# Designing a nanobody against ClpS

The target is the ATP-dependent Clp protease adapter protein ClpS from Umboniibacter.

Target sequence: MSDELIHFDGSTATLADKPALKKPPMYQVVMHNDDYTPMDFVVDVLMQIFFLDEAAATSVMMAVHQKGKGVAGIYPKDIAETKTMIVNQVAQEHEHPLKCDCEALPDDE

Starting nanobody, numbered sequentially rather than by an antibody scheme: QVQLVESGGGLVQAGGSLRLSCAASGFTSPIIWDAWYRQAPGKEREWVAAILTSSGSTKYADSVKGRFTISRDNAKNTVYLQMNSLKPEDTAVYYCYVLSKGDYWGQGTQVTVSA

Modelled complex:
């Protein structure tokens, strides 16, 4: 019974000075539709930058096309901002107007 | 397997220069995008500079534009950050970031700029 559970010796472990148990604020990366970016480019971006498999990437691409926007992923702030910058830079280099932005999810405590 | 080894940090006086390196090894998929981030004590990690591997295109945070230069040696899979005209507010732990098939972060290297 070492550990775990509960006390002791170590157990409570609580470390008020260890805020690792607190969830960081989360951000969603939102991809926006345009009339010019090829659909296969959008799928490639979703697979390579957001690590979606082809089926999931196609579903998000279709949501972007049909609904005007789609959520590519949800991450802590620094990663969400990173993914946004990568998409926008890669799209710009391929001369596509594709854009992402990111927005905080509500803190529901 | 995958390793990111940062080096080049240290203590330097204001106005001085340092060059950071991040050597990447063990990647089985192409590296797409490299960046440097930094984190000062008590602050959130912030992006500093980035380079797109395919074209060499670079971008910089406004706070470092004109002073810092990111570059990449594709043959060595190594990304560099040349930091000139350093200021005390540049003091931070600097982290290398690599996008490949995954998000990869280095362990960080300390840069301390004294007045």
């Amino acid at each position: 019974m070492s550990d775990e559970l509960i006390h002791f010796d170590g157990s409570t472990a609580t470390l008020a000075d260890k805020p690792a148990l607190k969830k960081p604020p989360m951000y969603q990366v939102v991809m926006h539709n345009d009339d010019y970016t090829p659909m296969d480019f959008v799928v490639d971006v979703l697979m390579q930058i957001f690590f979606l498999d082809e089926a999931a990437a196609t579903s998000v691409m279709m949501a972007v096309h049909q609904k005007g926007k789609g959520v590519a992923g949800i991450y802590p702030k620094d990663i969400a901002e990173t993914k946004t910058m990568i998409v926008n830079q890669v799209a710009q280099e391929h001369e596509h107007p594709l854009k992402c932005d990111c927005e905080a999810l509500p803190d529901d405590e | 397997q995958v390793q990111l080894v940062e080096s080049g940090g240290g203590l330097v006086q204001a106005g001085g220069s340092l060059r950071l390196s991040c050597a990447a090894s063990g990647f089985t998929s192409p590296i797409i995008w490299d960046a440097w981030y930094r984190q000062a004590p008590g602050k959130e990690r912030e992006w500093v500079a980035a380079i797109l591997t395919s074209s060499g295109s670079t971008k910089y945070a406004d706070s470092v534009k004109g002073r810092f230069t990111i570059s990449r040696d594709n043959a060595k899979n190594t990304v560099y950050l040349q930091m000139n005209s350093l200021k005390p507010e540049d003091t931070a732990v600097y982290y290398c970031y690599v996008l490949s098939k995954g998000d990869y972060w280095g362990q960080g290297t300390q840069v301390t700029v004294s007045a």

All structures here are computer models, and every effect on binding is predicted from them, not measured.

## CDR2 and its neighbouring loops

What does T53V do in the binder's CDR2?

Result: Predicted affinity is about the same, so the starting design remains the parent, the best design so far. Neither threonine nor valine makes steady contact with the target. A salt bridge appears between binder R45 and target D78, without evident benefit.

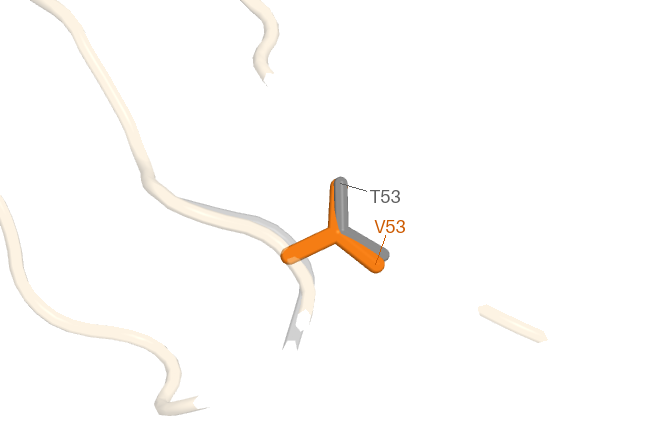
T53V, with no target residue near enough to draw; close-ups show old side chains in gray, new ones in orange and target residues in blue. Only one of the repeated predictions is pictured each time, with dashes for its possible hydrogen bonds; a bond that most other predictions lack is treated as absent in the text.

How does A50P in CDR2 fare with K101Y in CDR3?

Result: This candidate is predicted to bind better and becomes the parent. K101 only grazes target F51, whereas the tyrosine rests against target Q48. P50 adds a light touch on target M85, while binder S57 loses its hydrogen bond to target E93. The broad aromatic ring may help, but neither replacement is tested alone.

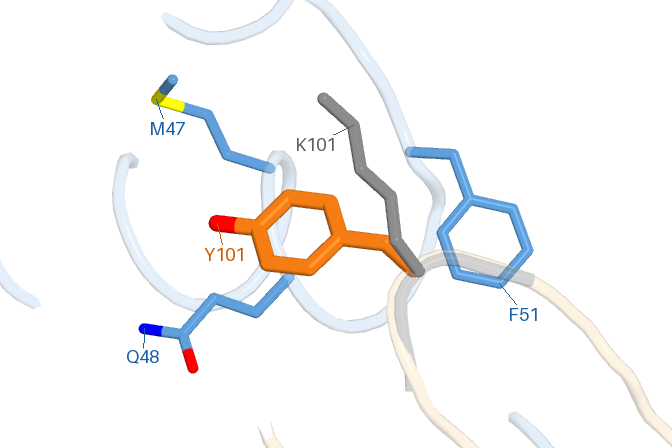
K101Y beside target M47, Q48 and F51.

What about W33L, S55K and D103Y, one in each CDR?

Result: The candidate is predicted to bind far worse, and the model cannot place it reliably. In the parent, W33 covers target T82, M85 and I86, S55 hydrogen-bonds to E93, and D103 forms a salt bridge with K83. Shrinking the ring or removing either polar interaction could be responsible.

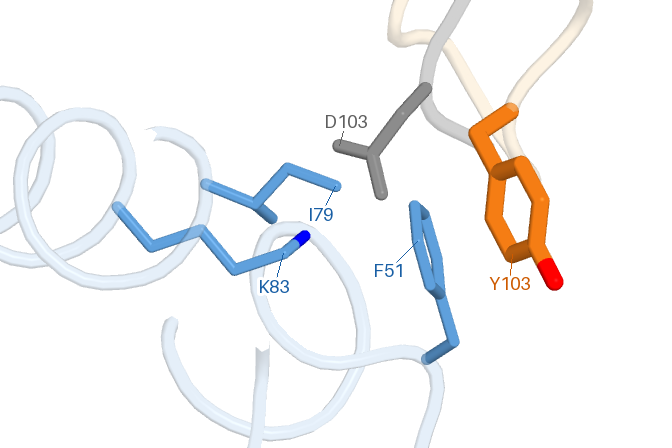
D103Y with target F51, I79 and K83.

What happens with W33Y in CDR1 and Y101R in CDR3?

Result: Predicted affinity is much lower, and the binding geometry is uncertain. Tyrosine cannot exactly reproduce W33's hydrogen bond to target Q89, and arginine removes the ring lying on target Q48. Their effects cannot be separated.

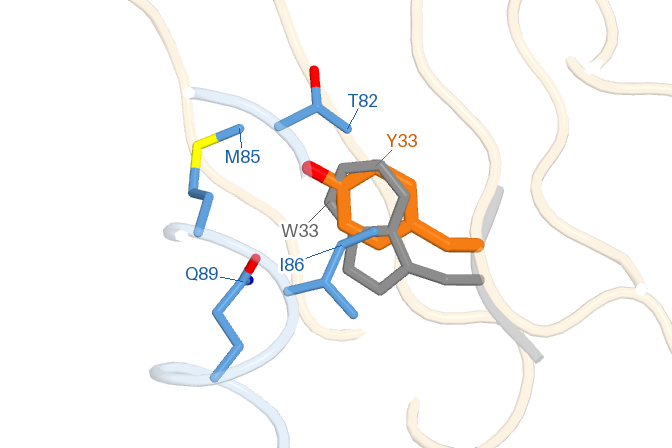
W33Y with target T82, M85, I86 and Q89.

## CDR3 and the region around target F51

How do L99R, Y101V and D103E affect CDR3?

Result: Together they are predicted to impair binding severely. No dependable structure emerges, but arginine would bring charge to where L99 meets the hydrophobic target residues I49, F51 and I86. It may also clash electrostatically with nearby target K83, whose salt-bridge partner is lengthened by D103E.

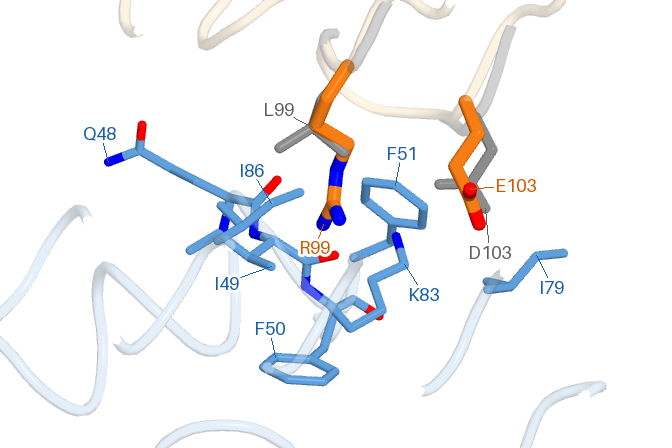
L99R and D103E near target I49, F51, K83 and I86.

And S55R and T58L in CDR2, combined with L99M?

Result: By the model, this candidate is far less likely to bind, and its position is unresolved. Arginine could in principle pair with target E93, but it is much longer than the serine bonded there. T58 only skims target Q89, and methionine keeps position 99 hydrophobic, so no single cause stands out.

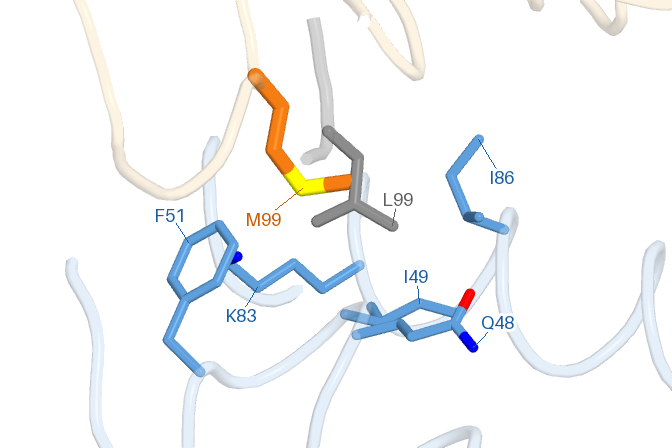
L99M with target I49, F51, K83 and I86.

What does L99N do by itself?

Result: It is predicted to bind much more tightly and becomes the parent. Asparagine keeps the contact with target F51 but gives up I49 and I86. Binder W33 leaves target M85 and Q89 and gains K83, while framework residues R45 and W47 settle against target D78. A compact polar side chain may allow the whole nanobody to seat more favorably.

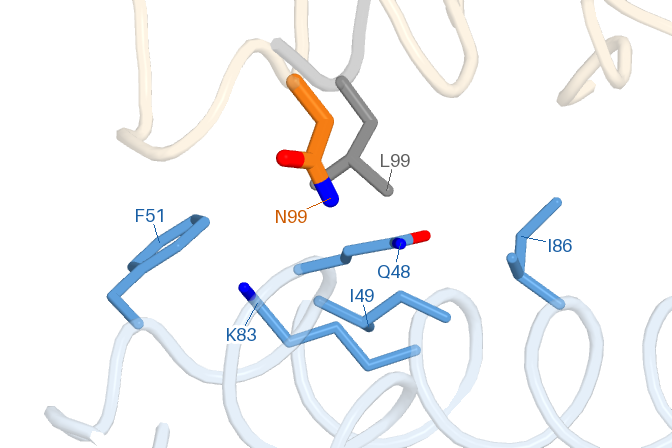
L99N with target I49, F51, K83 and I86.

What follows from I32D, L52T and Y101S, spread over the three CDRs?

Result: Predicted affinity drops sharply, with no trustworthy arrangement of the complex. The parent's L52 lies on target I86, Q89 and V90, its Y101 on Q48, and its I32 brushes I49. All three become smaller or more polar, which probably sacrifices nonpolar contact.

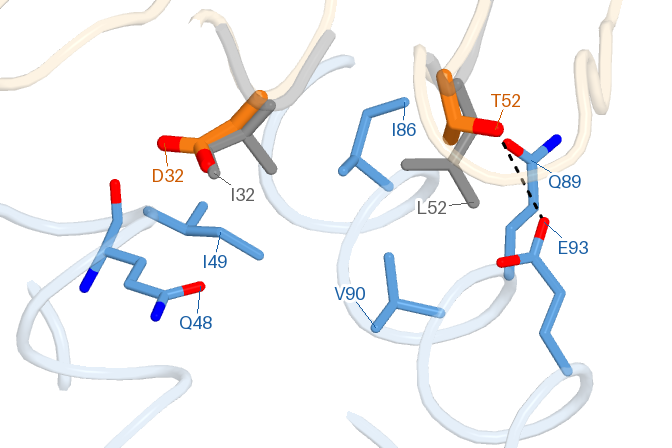
L52T and I32D with target Q48, I49, I86, Q89, V90 and E93.

What is the effect of S54E in CDR2?

Result: Predicted binding is essentially unchanged, and the parent stays. Serine lightly touches target E93, while glutamate makes no lasting contact, perhaps avoiding the like charge. Binder S57 loses a hydrogen bond to target Q89 at no clear cost.

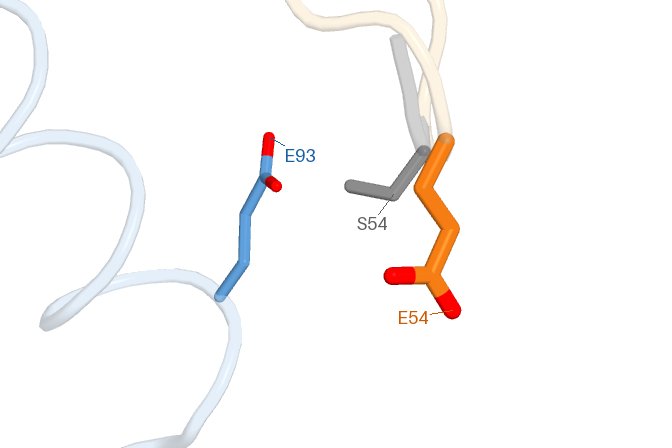
S54E near target E93.

How does CDR3 respond to Y97K, N99R and Y101H?

Result: The candidate is predicted to bind far more weakly and has no settled placement. Y97 sits at the edge of target K83 and N99 against F51, so two new positive charges near that lysine may be repelled. Y101H also alters the contact with target Q48.

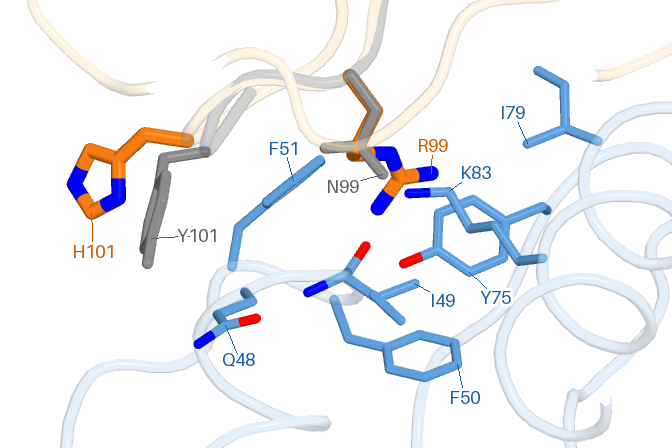
N99R and Y101H near target Q48, I49, F51 and K83.

What if the only replacement is N99F?

Result: Predicted affinity is far lower. Phenylalanine reaches target I49, F51 and I86, as leucine did, but binder R45 and W47 come away from target D78, and W47 loses a hydrogen bond to E81. More hydrophobic contact here seems to come at the framework's expense.

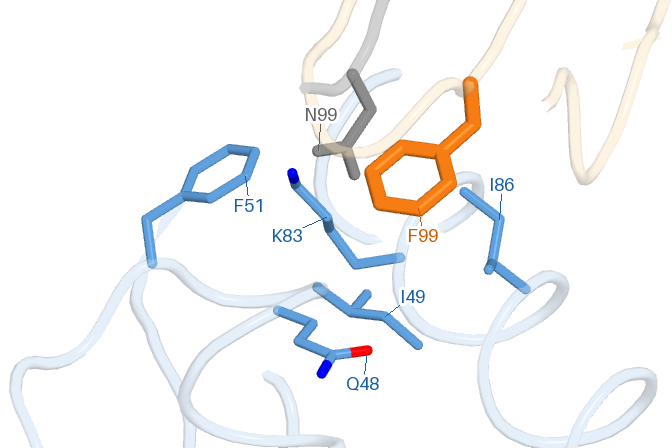
N99F with target I49, F51, K83 and I86.

## Across the three binding loops

What comes of the acidic pair S55E and Y101E?

Result: The pair is predicted to impair binding greatly. Binder E55 still meets target E93, but a hydrogen bond gives way to two neighbouring negative charges. Binder E101 leaves target Q48 and merely grazes F51. Either change could account for the decline.

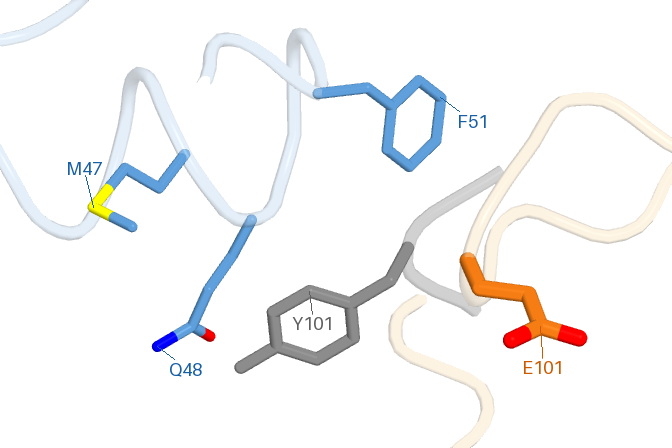
Y101E with target M47, Q48 and F51.

How does L52I fare alongside N99F?

Result: This candidate is predicted to bind much worse, and the model finds no convincing fit. Isoleucine changes the branching of the side chain against target I86, Q89 and V90. Since N99F is very unfavorable alone, little can be inferred about L52I.

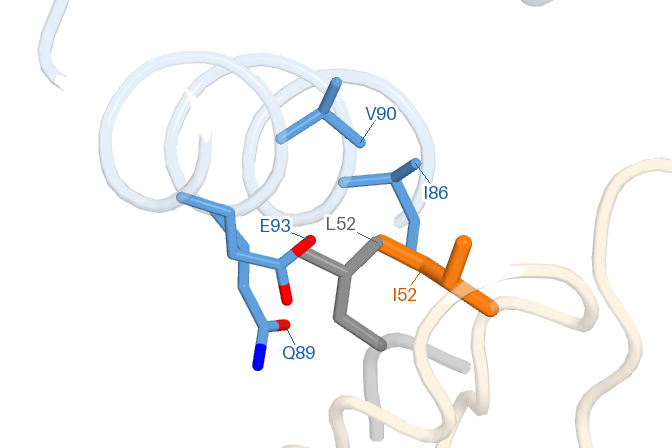
L52I with target I86, Q89, V90 and E93.

What do N99W and G102K do in CDR3?

Result: The model makes binding far less likely and leaves the contacts undetermined. Both original residues border target F51. Tryptophan may be too bulky there, consistent with N99F, and lysine removes glycine's backbone freedom.

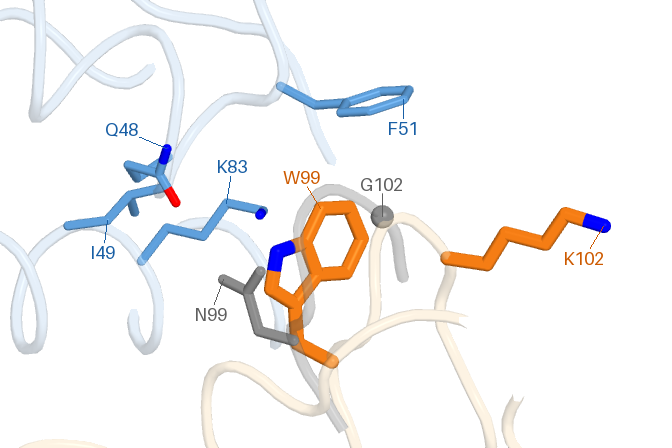
N99W and G102K near target Q48, I49, F51 and K83.

What about L52H with Y101F?

Result: Predicted affinity is much lower, without a reliable bound structure. Histidine would put a polar ring against target I86 and V90, while phenylalanine removes only the hydroxyl from the ring beside target Q48. The first is chemically the larger change, but neither is isolated.

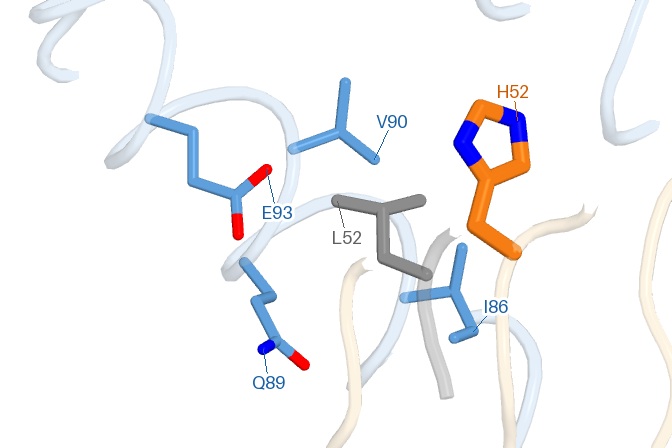
L52H with target I86, Q89, V90 and E93.

How do S54H and D103L work out?

Result: They are predicted to weaken binding greatly, leaving the orientation in doubt. Position 54 is peripheral and tolerates glutamate, so suspicion falls on D103L, which cannot keep the salt bridge to target K83.

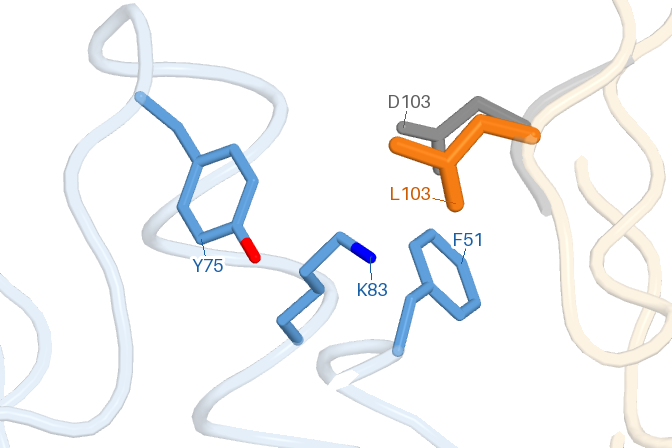
D103L with target F51, Y75 and K83.

What happens when W33F, T53V and Y97M are combined?

Result: The candidate is predicted to bind better and becomes the parent. F33 keeps target K83 and I86 but releases T82, and neither V53 nor M97 holds a steady contact. Binder I32 now rests on target Q48 and I49, and W47 on E81. Smaller side chains may let their neighbours approach, though credit cannot be assigned; T53V alone was neutral in the starting design.

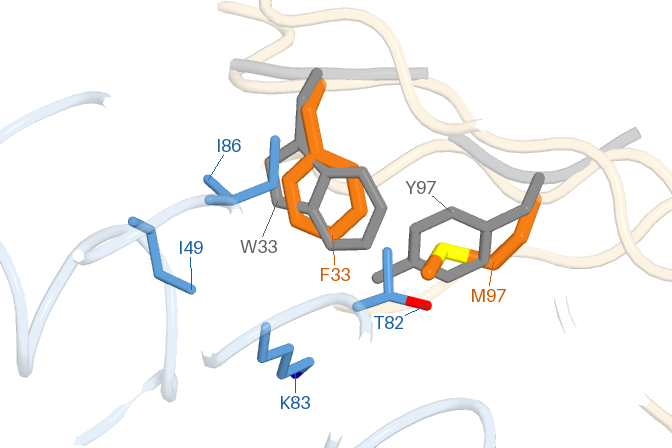
W33F and Y97M with target I49, T82, K83 and I86.

What do F33W, K59M in CDR2 and N99Q do to this parent?

Result: Predicted affinity is lower, so the parent is kept. W33 regains target T82, and M59 adds Q89 to its M85 contact. Q99 hydrogen-bonds to target K83 instead of the I49 backbone, which the parent's N99 reaches. Binder I32 loses target Q48 and I49, and P50 loses T82, suggesting that the larger residues at 33 and 99 may disturb the fit.

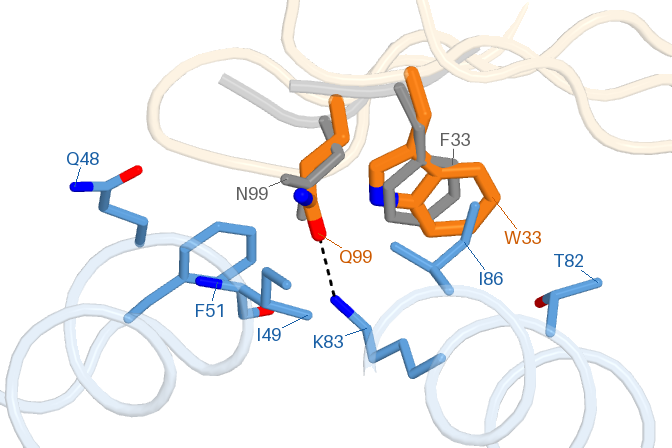
N99Q and F33W with target I49, F51, T82, K83 and I86.

## The whole interface

The best design carries W33F, A50P, T53V, Y97M, L99N and K101Y. It is predicted to bind far better than the starting nanobody, with a confidently modelled interface.

Final sequence: QVQLVESGGGLVQAGGSLRLSCAASGFTSPIIFDAWYRQAPGKEREWVAPILVSSGSTKYADSVKGRFTISRDNAKNTVYLQMNSLKPEDTAVYYCMVNSYGDYWGQGTQVTVSA

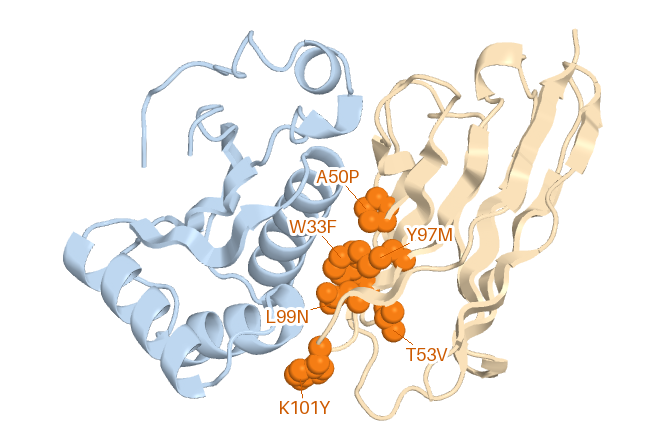
The final complex, with the target in pale blue, the binder in pale orange and replaced side chains as orange spheres.

The predictions favor nonpolar coverage of the target helix bearing T82, M85, I86 and V90, supplied by binder F33, P50 and L52. Framework residues Y37, R45, W47 and W105 hold the stretch from target D78 to T82 through packing, hydrogen bonds and a salt bridge. Around target M47 to I49, the favored design has hydrophobic I32 and aromatic Y101.

The clearest preference is for compact, polar asparagine at binder position 99, beside target F51 and the I49 backbone; leucine and phenylalanine touch more residues yet are predicted to bind far worse. Evidence from combined replacements also supports keeping aspartate at 103 for target K83 and a small hydrogen-bonding residue at 55 for E93. Positions 53 and 54 appear tolerant. The models argue against bulk at 99 and, less directly, against positive charge near target K83, polar residues at 52 and losing tyrosine at 101.